# Fitting a helical minibinder to oligoribonuclease

This site on oligoribonuclease poses a mixed chemical problem. A strand and its adjoining loops present nonpolar side chains among polar backbone groups, beside a helix rich in glutamate. A binder must cover the greasy surface while compensating polar groups for the water it displaces.

Target sequence: MNPKRKKTNLVWIDLEMTGLDPETCTILEICIVITNSNLEVVAMGPSITVHHSEKVLRSMEPWSRLHHEKSGLTEECRVSRVSLKKAEEMALKFVKTYCTVKSTPLCGNSIWQDRRFLAKYMPKLESYLHYRIIDVSSVKELVSRWYPARYKMPSTKNQSHRAAEDILESIEELKYYRSKVFTSAGRRSVNMHTGEPVPK

Starting minibinder, 78 residues: MTLEERLEALVYYVDEHDSDDARRQAAEVQKRLTNDELVDVLRFAVNQGSREAMKLYPRAIDRIFRRRLNRELGLPDQ

Predicted structure:
């Protein structure tokens, strides 16, 4: 039994893609962060950039092409020695270290979109996760509808958006909403050493 | 106070008191850390809400990963 593996951990994934449609687009970068149930980072995997041919890189949708060239991601993919298959193997090994099979929901912002790409391109990783998601964008939409503007997450001006930093921002965003709009009354205690919920 | 606790306080102090002296002191402490110690300190600071650590932690992870991958492939360290 792997002592780091817990069924209460959360898997946070962010992908960078060549566009929005998984039928015509592919994965350029994957990063994974593991948190406990209290949203504290337990581990962070490396940002894995996937090698693609010039044909693939030149065919990406216009705003993706501009964005990824500006961030340096396109060049990283050009020179990467990591295939999609290898990237999946590395990502799955990392997740298995911290999460039990089919117990861990997939977390992120608009994460349903990332899941479509995972289902097509990384099906072993996708099927290892629980079918449920925790989508921070859903919480954001509810807050915007139910609360005044002062409850919106304060904007940051970080100009270097890549998968790893985007994940950490998503975790901070969910923590923000927890502190602002989820009542503290009735909230579970969390074991500070394990990060697991304490039964009440 | 453990080394880790002192380093966490330094990272937190730099975030709150962004000055040349504080940055210089933090840089000197960071030079004394092993890669694993640096990753642990940065992870703790991220969990405490440090915005600077949120930038540095991914970079530290990627640097360690790149060195490991290069060794497995027989490439020069970068």
């Amino acid at each position: 039994m792997n002592p780091k593996r817990k069924k209460t951990n959360l898997v946070w994934i962010d992908l960078e893609m060549t566009g929005l449609d998984p039928e015509t687009c592919t994965i350029l970068e994957i990063c994974i962060v593991i948190t406990n149930s209290n949203l504290e980072v337990v581990a962070m995997g490396p940002s894995i950039t996937v090698h693609h041919s010039e044909k693939v890189l030149r065919s990406m949708e216009p705003w993706s092409r501009l964005h990824h060239e500006k961030s340096g991601l396109t060049e990283e993919c050009r020179v990467s020695r990591v295939s999609l298959k290898k990237a999946e193997e590395m990502a799955l090994k990392f997740v298995k270290t911290y999460c039990t099979v089919k117990s861990t929901p997939l977390c992120g912002n608009s994460i349903w979109q990332d899941r479509r790409f995972l289902a097509k391109y990384m099906p072993k990783l996708e099927s290892y996760l629980h079918y449920r998601i925790i989508d921070v964008s859903s919480v954001k939409e509810l807050v915007s509808r139910w609360y005044p503007a002062r409850y919106k997450m304060p904007s940051t001006k970080n100009q270097s958006h890549r998968a790893a930093e985007d994940i950490l921002e998503s975790i901070e965003e969910l923590k923000y909403y927890r502190s602002k709009v989820f009542t503290s009354a009735g909230r579970r205690s969390v074991n500070m050493h394990t990060g697991e919920p304490v039964p009440k | 106070m453990t080394l880790e606790e002192r380093l966490e306080a330094l990272v937190y102090y730099v975030d709150e008191h962004d000055s040349d002296d504080a940055r210089r002191q933090a840089a000197e402490v960071q030079k004394r850390l092993t890669n694993d110690e640096l990753v642990d300190v940065l992870r703790f600071a991220v969990n405490q809400g440090s915005r600077e650590a949120m930038k540095l932690y991914p970079r530290a992870i990627d640097r360690i990963f790149r060195r490991r991958l290069n060794r497995e492939l027989g490439l020069p360290d970068q």

All structures are computed, and each effect described comes from a model's assessment of the interface rather than from measurement. Each mutant is made from the baseline, the best design so far.

## 1. Tyr57Phe/Leu69Arg

On binder helix 4, Tyr57 rests against target Val41 and Met44 and hydrogen-bonds to the Met44 backbone, while Leu69 grazes target Val82. The mutant is predicted to bind far more weakly, and no reliable complex emerges. Losing the tyrosine hydroxyl is a plausible cause, though the new arginine may contribute.

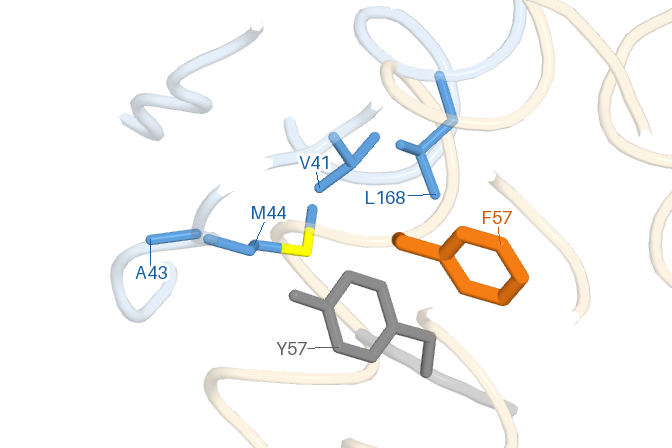
Tyr57Phe overlaid on the baseline pose, with the old side chain gray, the new one orange, and target Val41, Ala43, Met44 and Leu168 blue. The close-ups each come from a single predicted structure, whose polar contacts are dashed; the discussion ignores those that don't recur across predictions.

## 2. Ile61Trp/Leu75Ala

Binder Ile61, on helix 4, covers target Met44, Gly45 and Pro46, and binder loop residue Leu75 meets target Arg81. Predicted binding is much weaker. The binder has no dependable placement, perhaps because tryptophan crowds the surface, although shortening Leu75 could also matter.

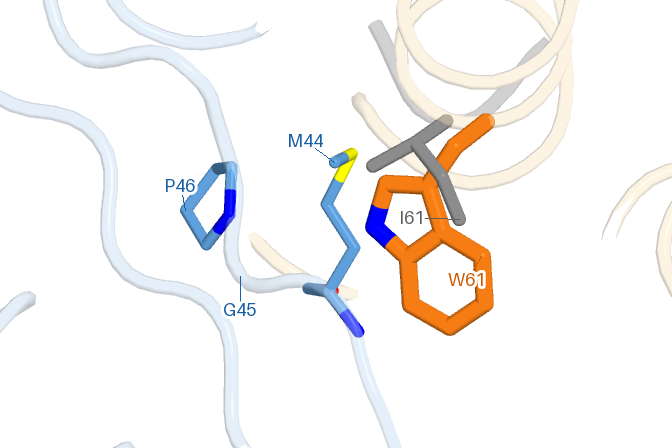
Ile61Trp beside target Met44, Gly45 and Pro46.

## 3. Arg51Tyr/Phe65Asn

On binder helix 4, Arg51 forms a salt bridge with target Glu169, and Phe65 lies against target Pro46 and Met90. This pair is predicted to bind more weakly. Tyr51 finds no steady partner, Asn65 keeps only Pro46, and binder Ile61, Asp62 and Leu73 also lose contacts. Together the mutations seem to loosen the helix along its length.

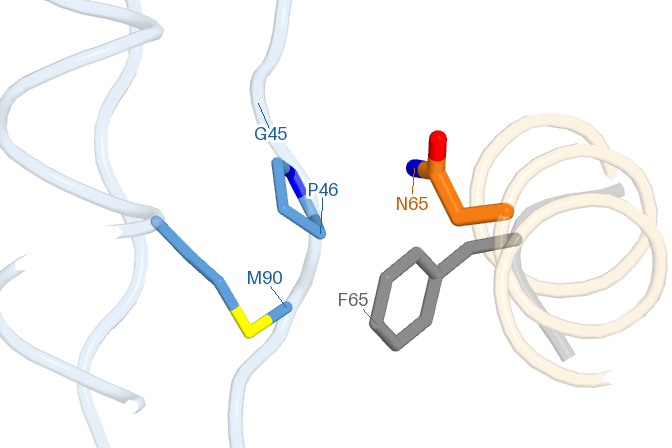
Phe65Asn with target Gly45, Pro46 and Met90.

## 4. Phe65Glu/Leu75Glu

Glutamates replace binder Phe65, which touches target Pro46 and Met90, and Leu75, which touches target Arg81. Predicted binding is essentially unchanged, and the baseline stays. Glu65 retains only Pro46, while Glu75 forms a salt bridge with Arg81 and binder Leu73 loses that residue. The new charge pair may offset the lost packing.

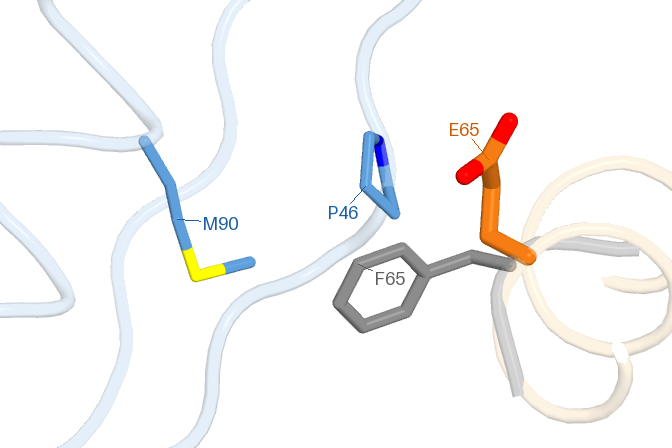
Phe65Glu with target Pro46 and Met90.

## 5. Met54Phe

Met54, on binder helix 4, nestles among target Leu168, Glu169 and Glu172. With phenylalanine, the design is expected to bind far more weakly. No trustworthy pose results, suggesting that a rigid ring cannot fit where flexible methionine does.

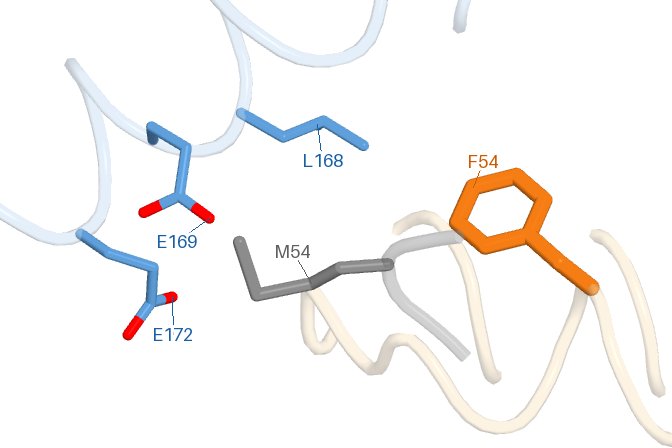
Met54Phe overlaid on the baseline pose, near target Leu168, Glu169 and Glu172.

## 6. Glu8Leu/Leu73Ile

Glu8, on binder helix 1, has no lasting target contact, and Leu73, on helix 4, leans on target Arg81. The mutant is predicted to bind more tightly and becomes the baseline. Ile73 still meets Arg81 and Leu8 gains no partner, so the contacts do not explain the improvement.

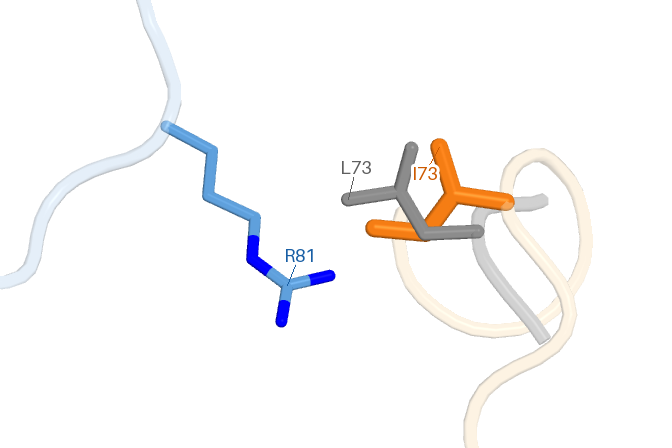
Leu73Ile beside target Arg81.

## 7. Arg43Ala/Asp62Glu

Arg43, on binder helix 3, lies across target Val41 and Val42, while Asp62, on helix 4, hydrogen-bonds to the backbone of target Ser47. Modelled binding weakens sharply. Ala43 has no steady contact, and Glu62 only brushes target Pro46 and Ser47. Lost valine coverage, an overlong hydrogen-bond acceptor, or both could be responsible.

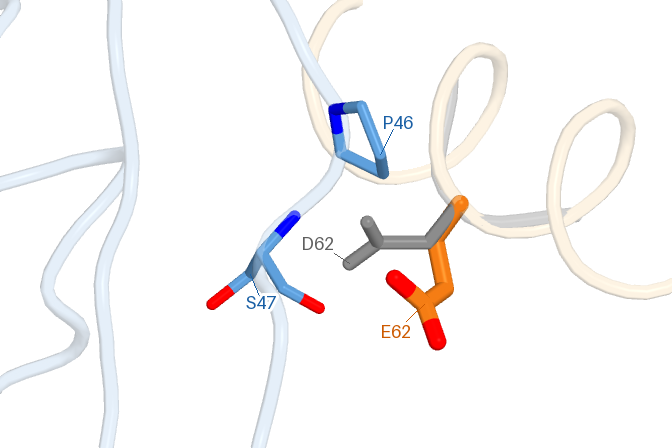
Asp62Glu with target Pro46 and Ser47.

## 8. Asn47Ser

Asn47, on binder helix 3, contacts target Glu40 and Val41 and hydrogen-bonds to the Val41 backbone. The serine mutant is predicted to bind much more weakly. Its placement is uncertain, and serine may be too short to reach that backbone.

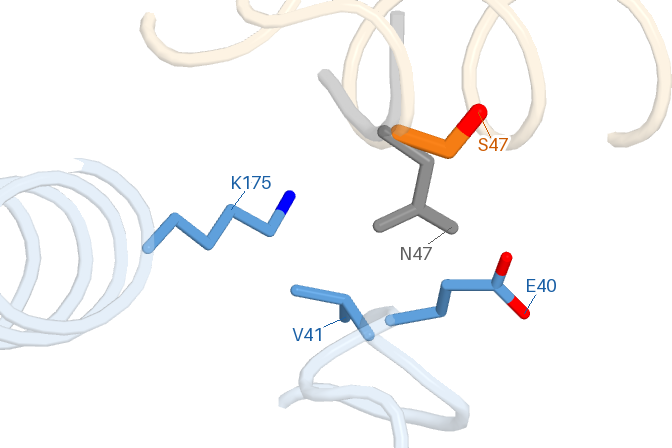
Asn47Ser overlaid on the baseline pose, near target Glu40, Val41 and Lys175.

## 9. Asn47Gln

Glutamine keeps the amide that binder Asn47 offers to the target Val41 backbone and adds one methylene. Computed binding is again far weaker, with no reliable pose. Taken with serine, this suggests that the amide needs to sit at a particular distance from the helix.

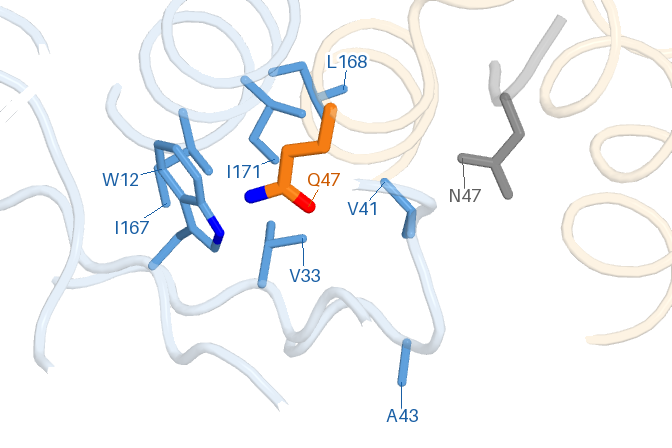
Asn47Gln overlaid on the baseline pose, among target residues including Val41, Ala43, Leu168 and Ile171.

## 10. Met54Thr/Phe65Ile

Branched residues replace binder Met54, which contacts target Leu168, Glu169 and Glu172, and Phe65, which contacts target Pro46 and Met90. The prediction is for much weaker binding. Thr54 keeps only Leu168, Ile65 keeps only Pro46, and binder Arg51 loses its salt bridge. Shorter reach probably matters, but the two effects cannot be separated.

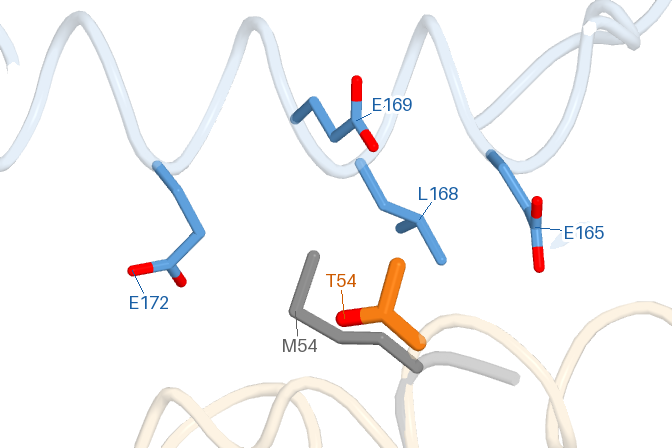
Met54Thr with target Glu165, Leu168, Glu169 and Glu172.

## 11. Phe65Tyr

This mutation adds a hydroxyl to the binder ring resting on target Pro46 and Met90. The design is predicted to bind more tightly, so Tyr65 joins the baseline. Its partners are unchanged and no new hydrogen bond appears. A polar tip may suit a partly exposed ring, though the contacts leave the reason open.

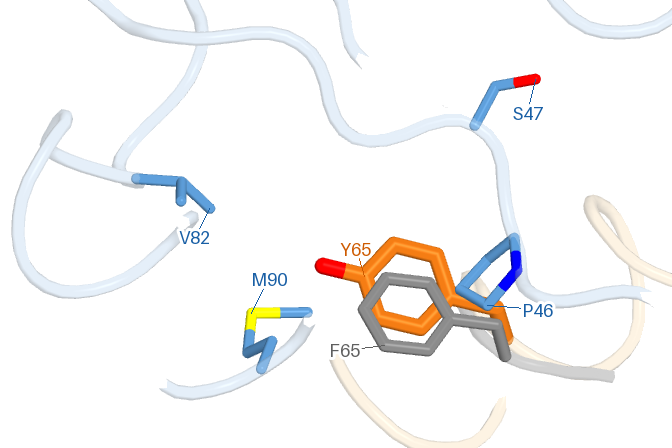
Phe65Tyr with target Pro46, Ser47, Val82 and Met90.

## 12. Asp62Ser/Tyr65Lys

Binder Asp62 bonds to the target Ser47 backbone, and Tyr65 spans target Pro46 and Met90. Replacing both greatly weakens predicted binding. Ser62 scarcely reaches Ser47, and Lys65 holds only Pro46. Giving up the hydrogen bond and ring packing together is the likely cost.

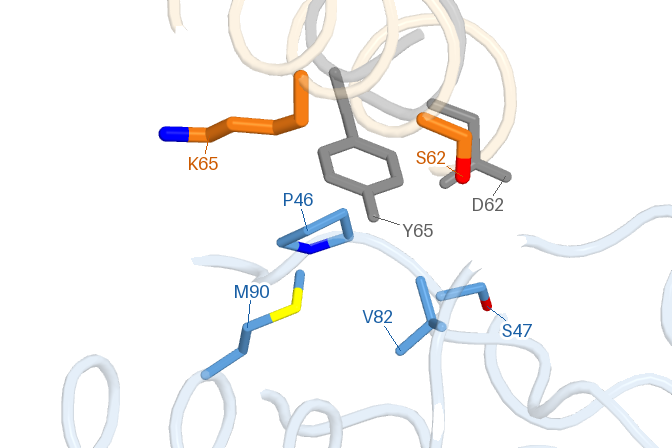
Asp62Ser/Tyr65Lys with target Pro46, Ser47, Val82 and Met90.

## 13. Ile61Met/Asp77Ser

In this baseline, binder Ile61 touches target Met44 and Pro46, while binder loop residue Asp77 has no steady partner. The mutant is expected to bind more weakly. Met61 loses Pro46, Ser77 stays unengaged, and binder Leu75 gains contact with target Arg81. Compact isoleucine may fit better, although its effect is not isolated.

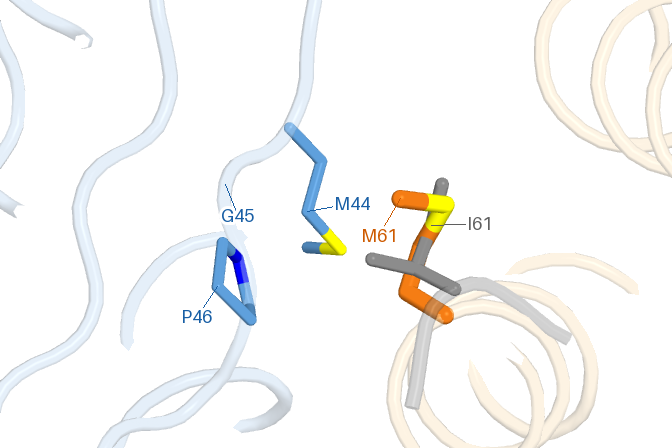
Ile61Met with target Met44, Gly45 and Pro46.

## 14. Ile73Leu

Binder Ile73, now only skimming target Arg81, reverts to leucine. Predicted binding is about the same, and the baseline keeps isoleucine. Leu73 makes similarly faint contact. This indifference hints that Glu8Leu supplies the gain in mutant 6, although the background now differs.

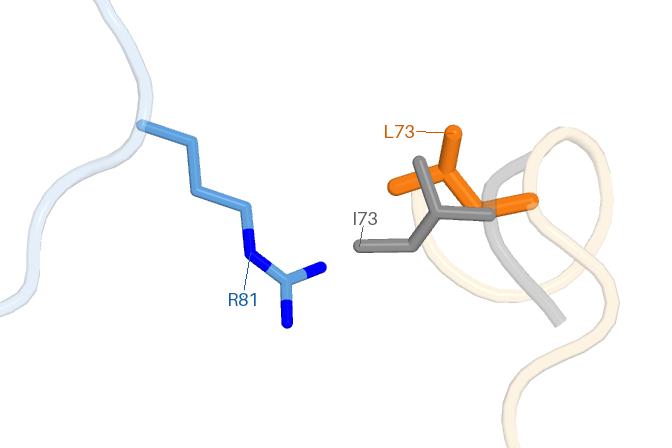
Ile73Leu beside target Arg81.

## 15. Asp62Asn/Ile73Leu

Binder Asp62 hydrogen-bonds to the target Ser47 backbone, and Ile73 grazes target Arg81. This mutant is predicted to bind more tightly, and both mutations are kept. Asn62 preserves the backbone bond and adds packing and another hydrogen bond with Ser47, while Leu73 settles against Arg81. Since Ile73Leu alone is neutral, the gain probably comes from asparagine, whose amide can both donate and accept hydrogen bonds.

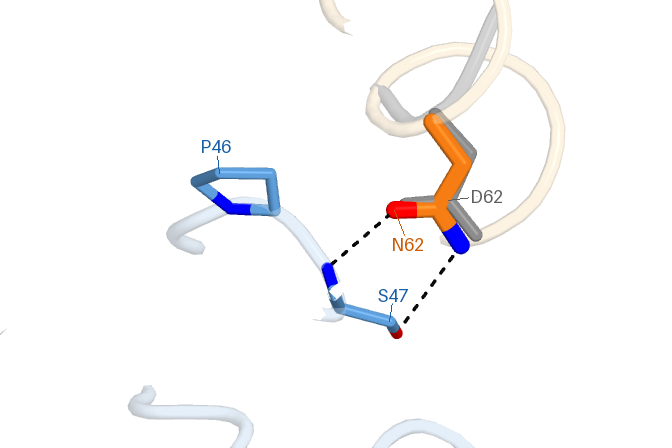
Asp62Asn with target Pro46 and Ser47.

## The resulting design

Mutant 15 is the best overall. It differs from the start by Glu8Leu/Asp62Asn/Phe65Tyr and is predicted to bind far more tightly, with a confidently modelled interface.

Final sequence: MTLEERLLALVYYVDEHDSDDARRQAAEVQKRLTNDELVDVLRFAVNQGSREAMKLYPRAINRIYRRRLNRELGLPDQ

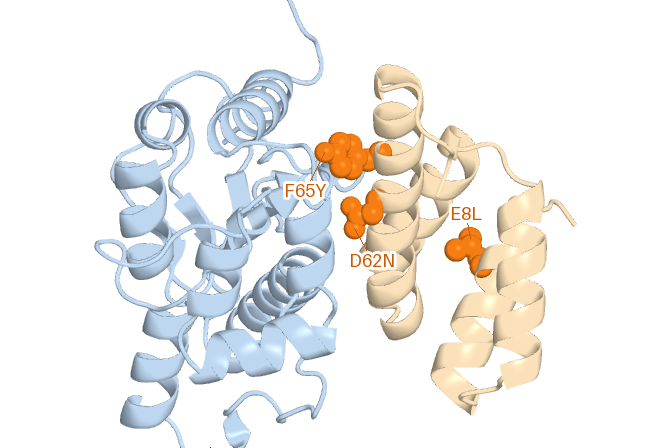
The final complex, with the target pale blue, the binder pale orange and the side chains changed from the start as orange spheres.

## What this target wants

The predictions favor precisely placed hydrogen bonds to the target backbone: binder Asn47 to Val41, Tyr57 to Met44, and Asn62 to Ser47. Around these, they favor flexible Met54 against the target helix, compact Pro58 and Ile61 over target Met44, and tyrosine at binder position 65 across target Pro46 and Met90. Binder Arg43 covers target Val41 and Val42, and Arg51 pairs with target Glu169, though neither is tested alone. Binder position 73 accepts leucine or isoleucine.

The clearest changes to avoid in the binder are shortening or lengthening Asn47 and placing phenylalanine at 54. Paired mutations also argue, less directly, against removing the Tyr57 hydroxyl, using threonine at 54, tryptophan or methionine at 61, and serine or glutamate at 62.